# Antibody variants against a bacterial cytotoxin

The starting design was an antibody Fv directed at a bacterial cytotoxin. Every structure and outcome described here was computed, and none was measured in a laboratory.

Target sequence: MLEFAFTRSFQKSLKRLHSHEKVAIQREVDSFMLAMDVRQVPTGFGLKKLGSDLWEFRADLPIRVLFQWDKRTITFLFVGNHNEVQRFLKHYQ

Starting design: VH: QVQLVQSGAEVKKPGASVKVSCKASGYTFTDGGINWVRQAPGQGLEWMGWIRPYTGSTDYAQKVQGRVTMTADTSTSTAYMDLRSLRSDDTAVYYCARRIYPLGTIRVDVWGQGTTVTVSS VL: DIVMTQTPLSLSVTPGQPASISCKSSQSLSKGDRYIQLYWYLQKPGQPPQLLIYEVSNRFSGVPDRFSGSGSGTDFTLKISRVEAEDVGIYYCMQLRRRRLTFGQGTKVEIK

Co-folded model of the target and the binder:
Amino acid sequence: MLEFAFTRSFQKSLKRLHSHEKVAIQREVDSFMLAMDVRQVPTGFGLKKLGSDLWEFRADLPIRVLFQWDKRTITFLFVGNHNEVQRFLKHYQ
Amino acid sequence: QVQLVQSGAEVKKPGASVKVSCKASGYTFTDGGINWVRQAPGQGLEWMGWIRPYTGSTDYAQKVQGRVTMTADTSTSTAYMDLRSLRSDDTAVYYCARRIYPLGTIRVDVWGQGTTVTVSS
Amino acid sequence: DIVMTQTPLSLSVTPGQPASISCKSSQSLSKGDRYIQLYWYLQKPGQPPQLLIYEVSNRFSGVPDRFSGSGSGTDFTLKISRVEAEDVGIYYCMQLRRRRLTFGQGTKVEIK
Repeated sequence: MLEFAFTRSFQKSLKRLHSHEKVAIQREVDSFMLAMDVRQVPTGFGLKKLGSDLWEFRADLPIRVLFQWDKRTITFLFVGNHNEVQRFLKHYQ
Repeated sequence: QVQLVQSGAEVKKPGASVKVSCKASGYTFTDGGINWVRQAPGQGLEWMGWIRPYTGSTDYAQKVQGRVTMTADTSTSTAYMDLRSLRSDDTAVYYCARRIYPLGTIRVDVWGQGTTVTVSS
Repeated sequence: DIVMTQTPLSLSVTPGQPASISCKSSQSLSKGDRYIQLYWYLQKPGQPPQLLIYEVSNRFSGVPDRFSGSGSGTDFTLKISRVEAEDVGIYYCMQLRRRRLTFGQGTKVEIK
């Protein structure tokens, strides 16, 4: 069973989304957590490895969710569009 | 509104089993988990374990490991806790409580009303 | 497992006076930029526990602003700025790091 954790940066980026986007992203994050727990992630999530323990999935066509996956722990780091994710990554590393 | 409604009080003899139900409504039952927590008379809260209804995966507290089985029926949105080989020190109020991940937080926010289980000779 | 220790175990408070409850974990609950999974519950007489504070300092919906939480590492505090009659009950801290829940022993709050 996987452990899930959330960061201040993830909550802050989530709060900046419009209200209807927050609801949709919450559903996608919930679905992603369930899929990871059974290790059957649909290809529709667009799961992509970005580094040694750094990953993203697409929660909506323009919106991506950035997370760290270390052994059995998934830590959600950021949510945003392509440009926002790239900006976050520059300051993260 | 989000609710967890539990089955009624039970009186059992030592050595018997009890199965407590917890019916969820007002949210998607498979989104998260169900904890079971008990409270002996005049005592604090003791975690027994939890189940993730979507997968059926469980994790039990060491004190009850081997005597407890937690299950979930997603078609009825109901979680179950089956405690076997009952002893007098299993006399307690048994609560279910949901675990969810709203808006990037982790919460155990809604509790059932409790089910009193009395184990007496 | 992480042991949670509350002090005091009992409080008797004059109405309108402040109250403070301490919760100490046997291991640090802090890790990097993660939110600390430390919670406060109130169990009123004859009722199930109800969530007051989630992730150290966030008030749950409907909780009055006289309740506040703080802390980090191993040391956490719940404060009630002005205790009211409806605040009577047993207060529990709880942690859920590594998916397992452990509770403090409880602090009974009564009105003088």

Numbering runs sequentially along each chain. Binder residues are marked HC (heavy chain) or LC (light chain), and unmarked residues belong to the target.

In the starting model, CDR-H2 rested HC W50 on the target's M1 and HC Y54 on L34 and V38, while HC R52 formed a salt bridge with D37. CDR-H3 covered the hydrophobic F6, L14 and M33. CDR-L1 lay along the target's N-terminal strand, pairing backbone to backbone with F6 and R8, and CDR-L3 met M1 and E3.

Trial 1. HC T30→V + HC D31→K + HC Y101→T left predicted binding about the same, and the starting design was kept. HC position 30 grazed L34 with either side chain. The lysine removed a like-charge pairing with D30 but only brushed that residue and R27. The threonine still touched F6 and M33, though the tyrosine's backbone hydrogen bond to Q26 was lost, and HC R52 gained a bond to the L2 backbone. Gains and losses may have cancelled.

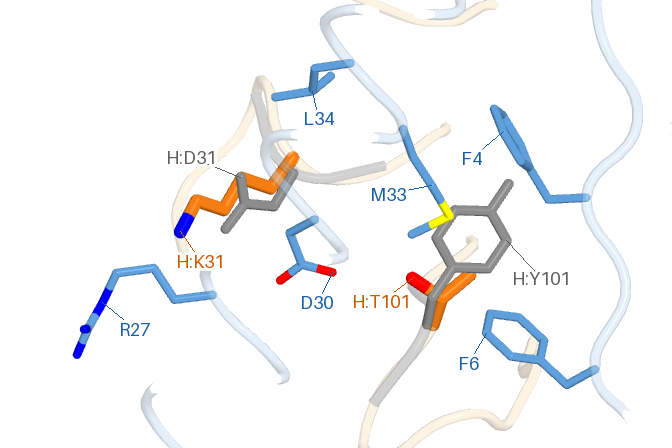
HC Y101→T and HC D31→K near target F6, R27, D30 and M33, with old side chains gray, new ones orange and target residues blue. Only one of the repeated predictions is pictured each time, with dashes for its possible hydrogen bonds; the text follows the consensus of the predictions, so the two can differ.

Trial 2. HC G104→M + HC T105→Q + LC D33→L was predicted to weaken binding greatly and was not kept. HC G104 had bonded to Q11 through its backbone, HC T105 had lain at the edge of F6 and Q11, and LC D33 had held R8 by a salt bridge and a backbone bond. The variant could not be placed reliably, so its contacts were unknown, and no single change could be blamed.

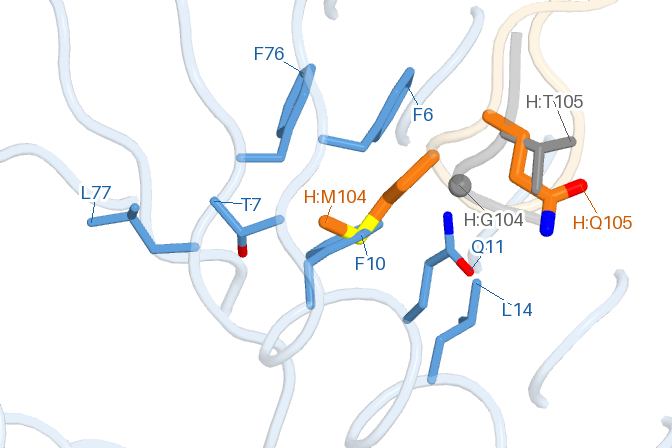
HC G104→M and HC T105→Q, laid onto the earlier pose beside target F6, F10, Q11 and L14.

Trial 3. HC R52→S gave a far poorer predicted binder and was set aside. The arginine had lain against D37 and paired with its charge, whereas the serine variant had no dependable pose. A short, neutral side chain probably could not replace that ion pair.

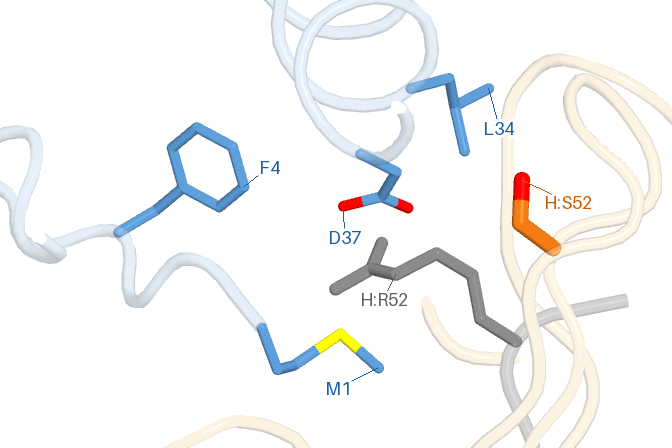
HC R52→S with target M1, F4, L34 and D37.

Trial 4. With HC I106→R, the modelled interaction got much weaker, so the isoleucine stayed. It had pressed against the ring of F6, and with arginine the arrangement of the complex became uncertain. The likely cost was putting a charge where a hydrocarbon side chain had met an aromatic surface.

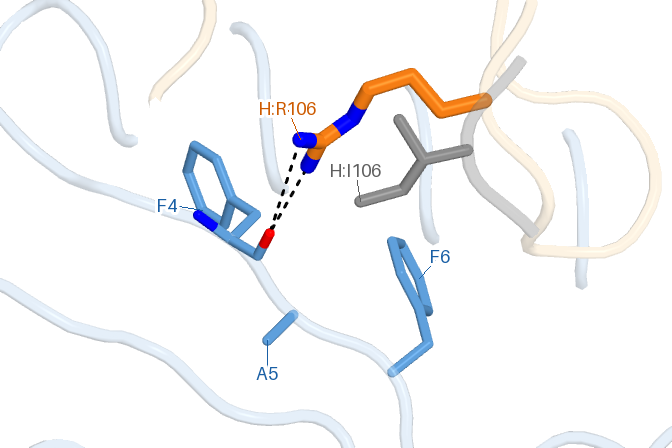
HC I106→R beside target F4, A5 and F6.

Trial 5. LC D33→E was expected to make a much weaker binder and was dropped. The aspartate had touched T7 and engaged R8 through both charge and backbone, but no trustworthy pose emerged with glutamate. Since the charge was conserved, the extra methylene may have upset the local geometry, although the contacts did not establish a cause.

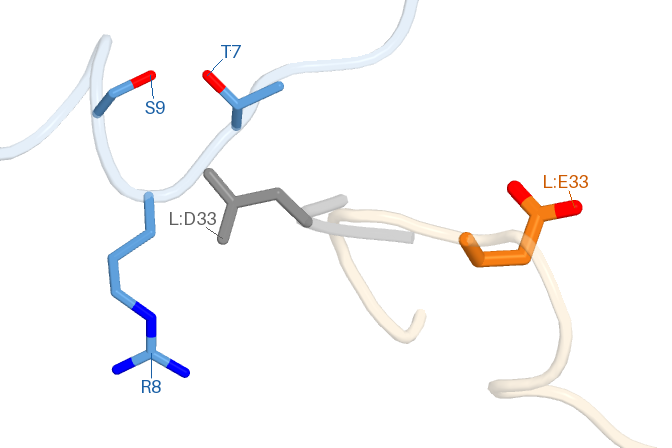
LC D33→E, superimposed on the earlier pose with target T7, R8 and S9.

Trial 6. HC R52→N was predicted to weaken binding sharply, and the arginine was retained. The change removed the salt-bridge partner of D37 and left the binding mode unresolved. Asparagine, like serine, can form hydrogen bonds, so the two results suggested that this position needed reach, positive charge or both.

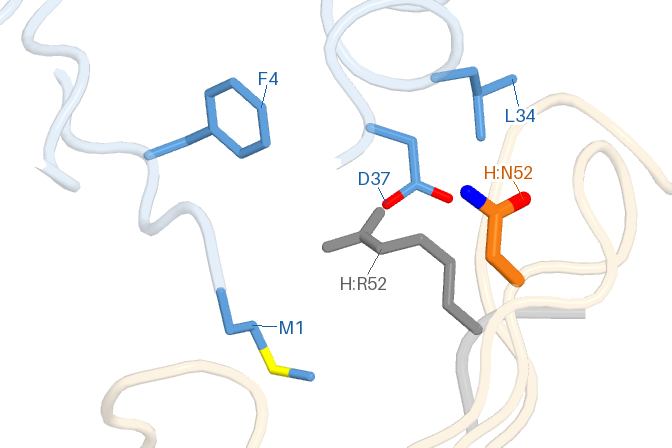
HC R52→N among target M1, F4, L34 and D37.

Trial 7. LC R98→Y produced a far poorer predicted binder and was not adopted. The arginine had bonded to E3 through its backbone, which tyrosine could in principle also do, yet the variant had no reliable pose. The old contact did not explain the loss, though a bulky ring may have fitted the loop badly.

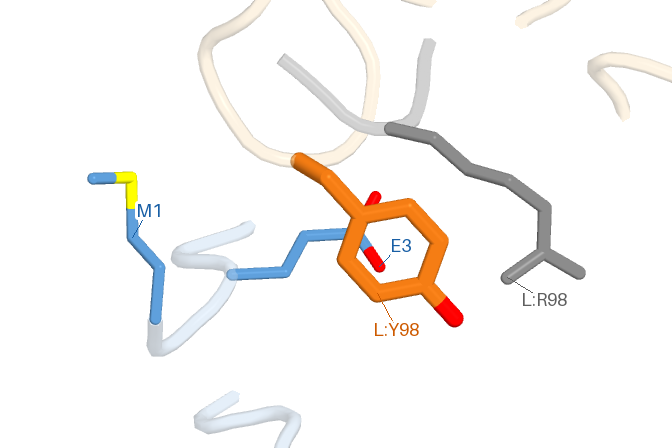
LC R98→Y near target M1 and E3.

Trial 8. After LC D33→Y + LC R34→W + LC Y35→D, the modelled interaction got far weaker, and the starting design remained the best design so far. The original residues had covered the target from A5 to R8, with hydrogen bonds from LC R34 to T75 and from LC Y35 to Q11. The new contacts could not be assigned. Altering size and charge at three consecutive positions may have disrupted the loop's backbone pairing with the target.

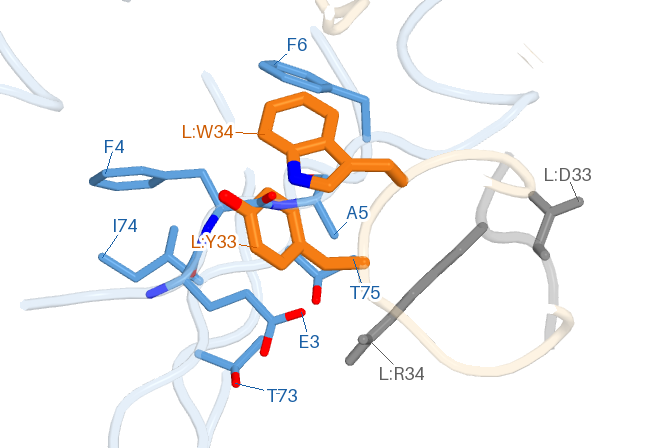
LC R34→W and LC D33→Y, laid onto the earlier pose near target E3, A5, F6 and T75.

Trial 9. HC T55→S was predicted to strengthen binding greatly, and the variant became the best design so far. Threonine had leaned on V38, whereas serine formed a hydrogen bond with D37. Losing the methyl group plausibly freed the hydroxyl to turn toward the carboxylate. Across the interface, LC D33 settled against R8 and gained a bond to the S9 backbone, so the benefit may not have been purely local.

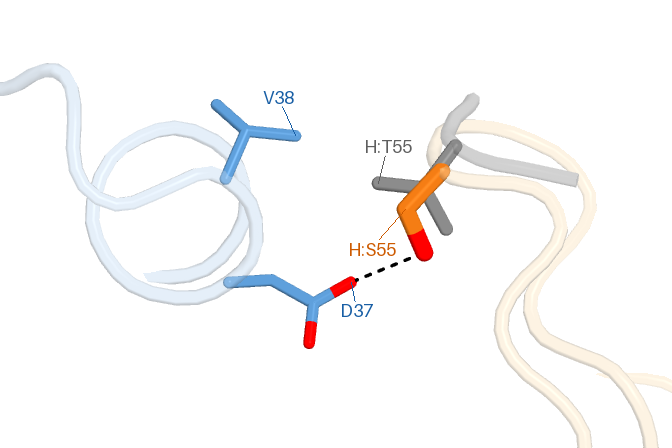
HC T55→S beside target D37 and V38.

Trial 10. HC T105→L was expected to give a much weaker binder and was discarded. The threonine had only skimmed F6 and Q11, yet the leucine variant could not be positioned with confidence. Such slight contacts did not account for the result. The small, β-branched residue may have helped to shape CDR-H3.

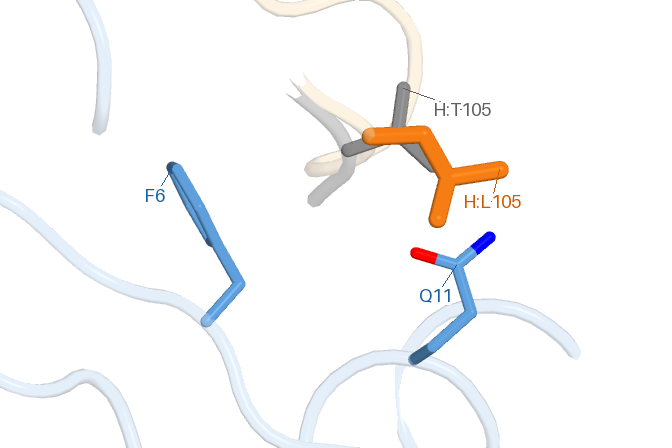
HC T105→L with target F6 and Q11.

Trial 11. HC S57→N + LC R34→V + LC R98→N made a better predicted binder, and all three changes were carried forward. HC S57 had scarcely reached M1 and D37, but the longer asparagine lay against M1 and hydrogen-bonded to both the side chain and the backbone of D37. LC V34 preserved the contact with A5, and LC N98 the backbone bond to E3. The new bonds offered a plausible explanation, although this trial did not separate the three contributions.

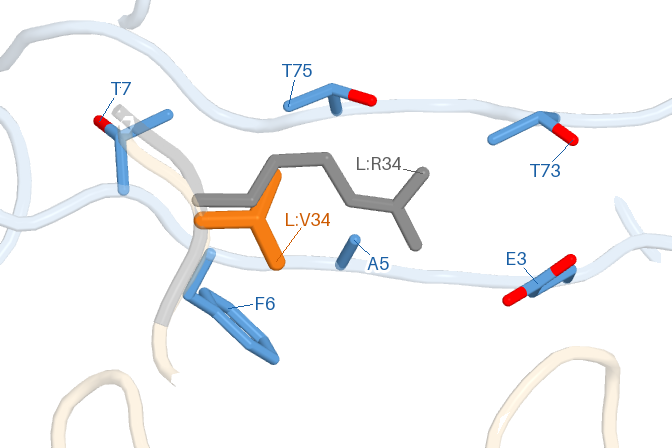
LC R34→V near target E3, A5, T7 and T75.

Trial 12. LC N98→R made little difference to predicted binding, so the asparagine stayed. Both residues bonded to E3 through the backbone, while elsewhere HC R52 lost its close packing against D37. This reversal suggested that the gain in trial 11 had come from one or both of the other changes.

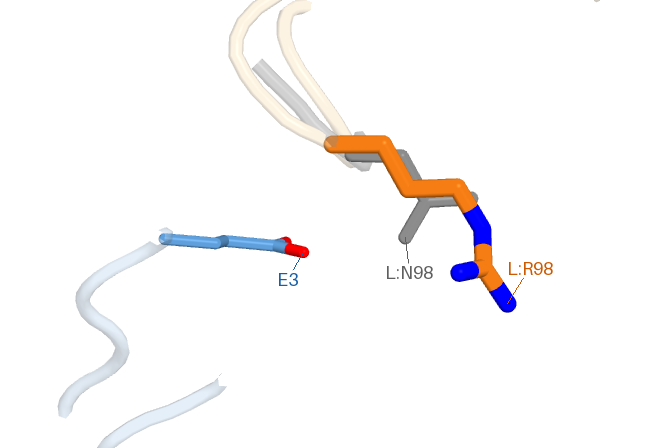
LC N98→R beside target E3.

Trial 13. With LC Y35→V, the modelled interaction got stronger, and this variant became the best design so far. Valine gave up the tyrosine's hydrogen bond to Q11 but retained the backbone pairing with F6 and the contacts with T7, R8 and Q11. HC L103 gained contact with K22, and LC V34 lost contact with A5. Valine's preference for an extended backbone may have suited this pairing, but the contacts alone did not explain the gain.

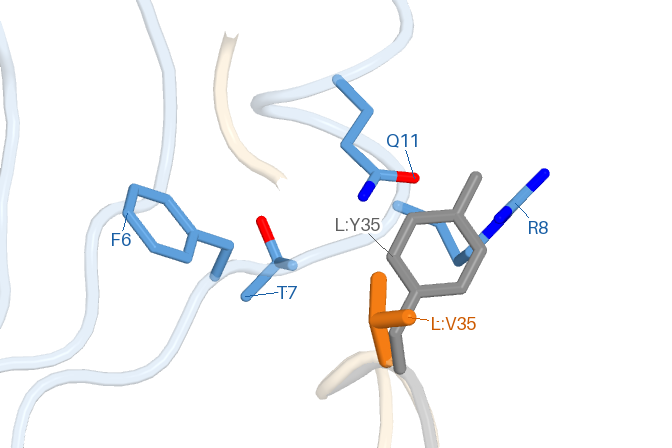
LC Y35→V against target F6, T7, R8 and Q11.

Trial 14. HC Y54→W + LC D33→L + LC R99→D yielded a roughly equal predicted binder and was not carried forward. Tryptophan covered L34 and V38 as tyrosine had. Leucine still touched T7 but lost the bonds to R8 and S9. LC D99 gave up the arginine's hold on M1 and E3, and traded a like-charge neighbour, R72, for another, E3. Elsewhere, LC K31 gained a salt bridge with E3 and LC V34 returned to A5, while LC V35 parted from Q11 and LC N98 lost its bond to E3. Compensation was possible, but LC D33 was evidently replaceable in this setting.

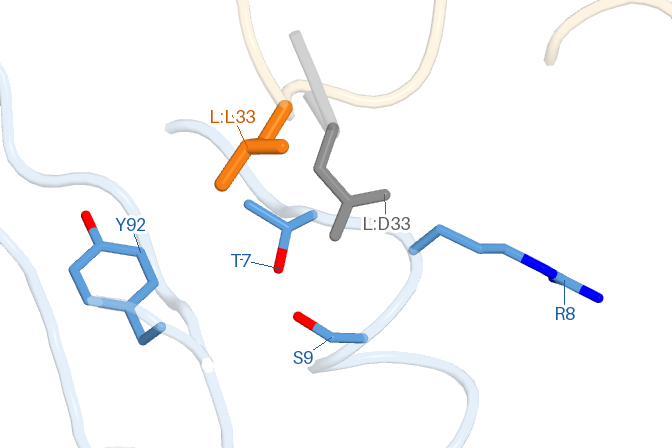
LC D33→L near target T7, R8, S9 and Y92.

Trial 15. HC S55→N + HC Y101→D + HC G104→M was predicted to weaken binding severely and was not kept. HC N55 touched L34 in place of the serine's bond to D37. HC D101 lost the tyrosine's contacts with F6, M33 and Q26 and brought a negative charge near D30. HC M104 kept the backbone bond to Q11 and nestled among F6, F10, L14, Q26 and V29. The pose shifted, taking HC W50 off M1 and bringing LC R99 to F4 and D37. The added packing apparently did not offset the disruption, whose source was not isolated.

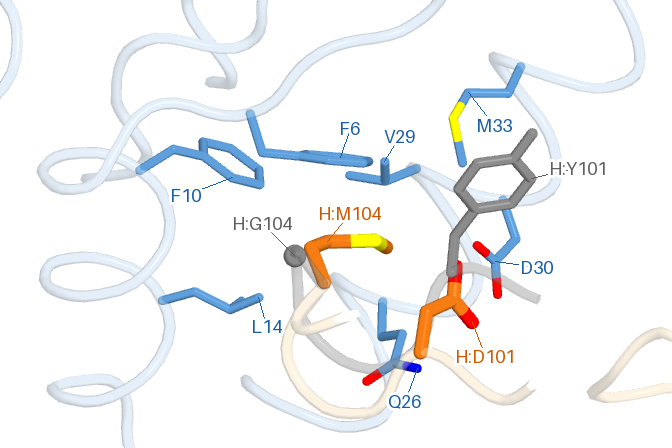
HC G104→M and HC Y101→D with target F6, F10, L14, Q26, D30 and M33.

The best design overall was that of trial 13, carrying HC T55→S + HC S57→N + LC R34→V + LC Y35→V + LC R98→N. It was a far better predicted binder than the start, and its interface was modelled with confidence.

Final design: VH: QVQLVQSGAEVKKPGASVKVSCKASGYTFTDGGINWVRQAPGQGLEWMGWIRPYSGNTDYAQKVQGRVTMTADTSTSTAYMDLRSLRSDDTAVYYCARRIYPLGTIRVDVWGQGTTVTVSS VL: DIVMTQTPLSLSVTPGQPASISCKSSQSLSKGDVVIQLYWYLQKPGQPPQLLIYEVSNRFSGVPDRFSGSGSGTDFTLKISRVEAEDVGIYYCMQLRNRRLTFGQGTKVEIK

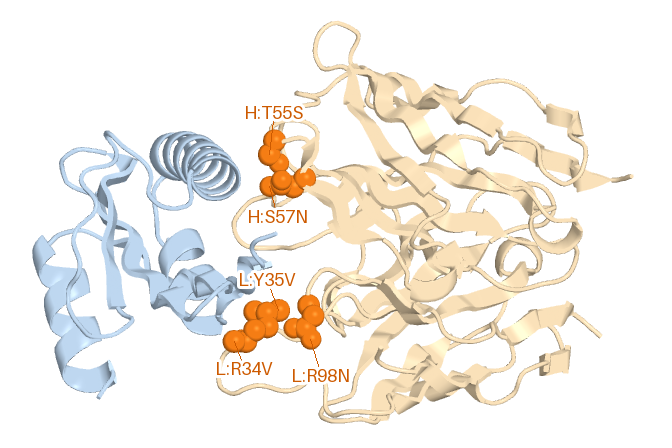
The whole final complex, with the target pale blue, the binder pale orange and the side chains that differ from the start as orange spheres.

Taken together, the predictions favored a binder that surrounded the target's D37 with polar partners: a long cation at HC 52, a small hydroxyl at HC 55 and, less certainly, an amide at HC 57. They also favored hydrophobic cover for F6, most clearly from HC I106. In the best model, HC Y101 shared that surface, HC L103 met L14, HC W50 met M1, and an aromatic ring at HC 54 covered L34 and V38. The light chain relied largely on backbone bonds to E3, F6 and R8, with valine preferred to tyrosine at LC 35 and either asparagine or arginine accepted at LC 98.

The changes to avoid, by the same predictions, were a short neutral residue at HC 52, arginine at HC 106, leucine at HC 105, tyrosine at LC 98 and glutamate at LC 33. Methionine at HC 104 and an acid at HC 101 were also suspect, although both were tried only alongside other changes.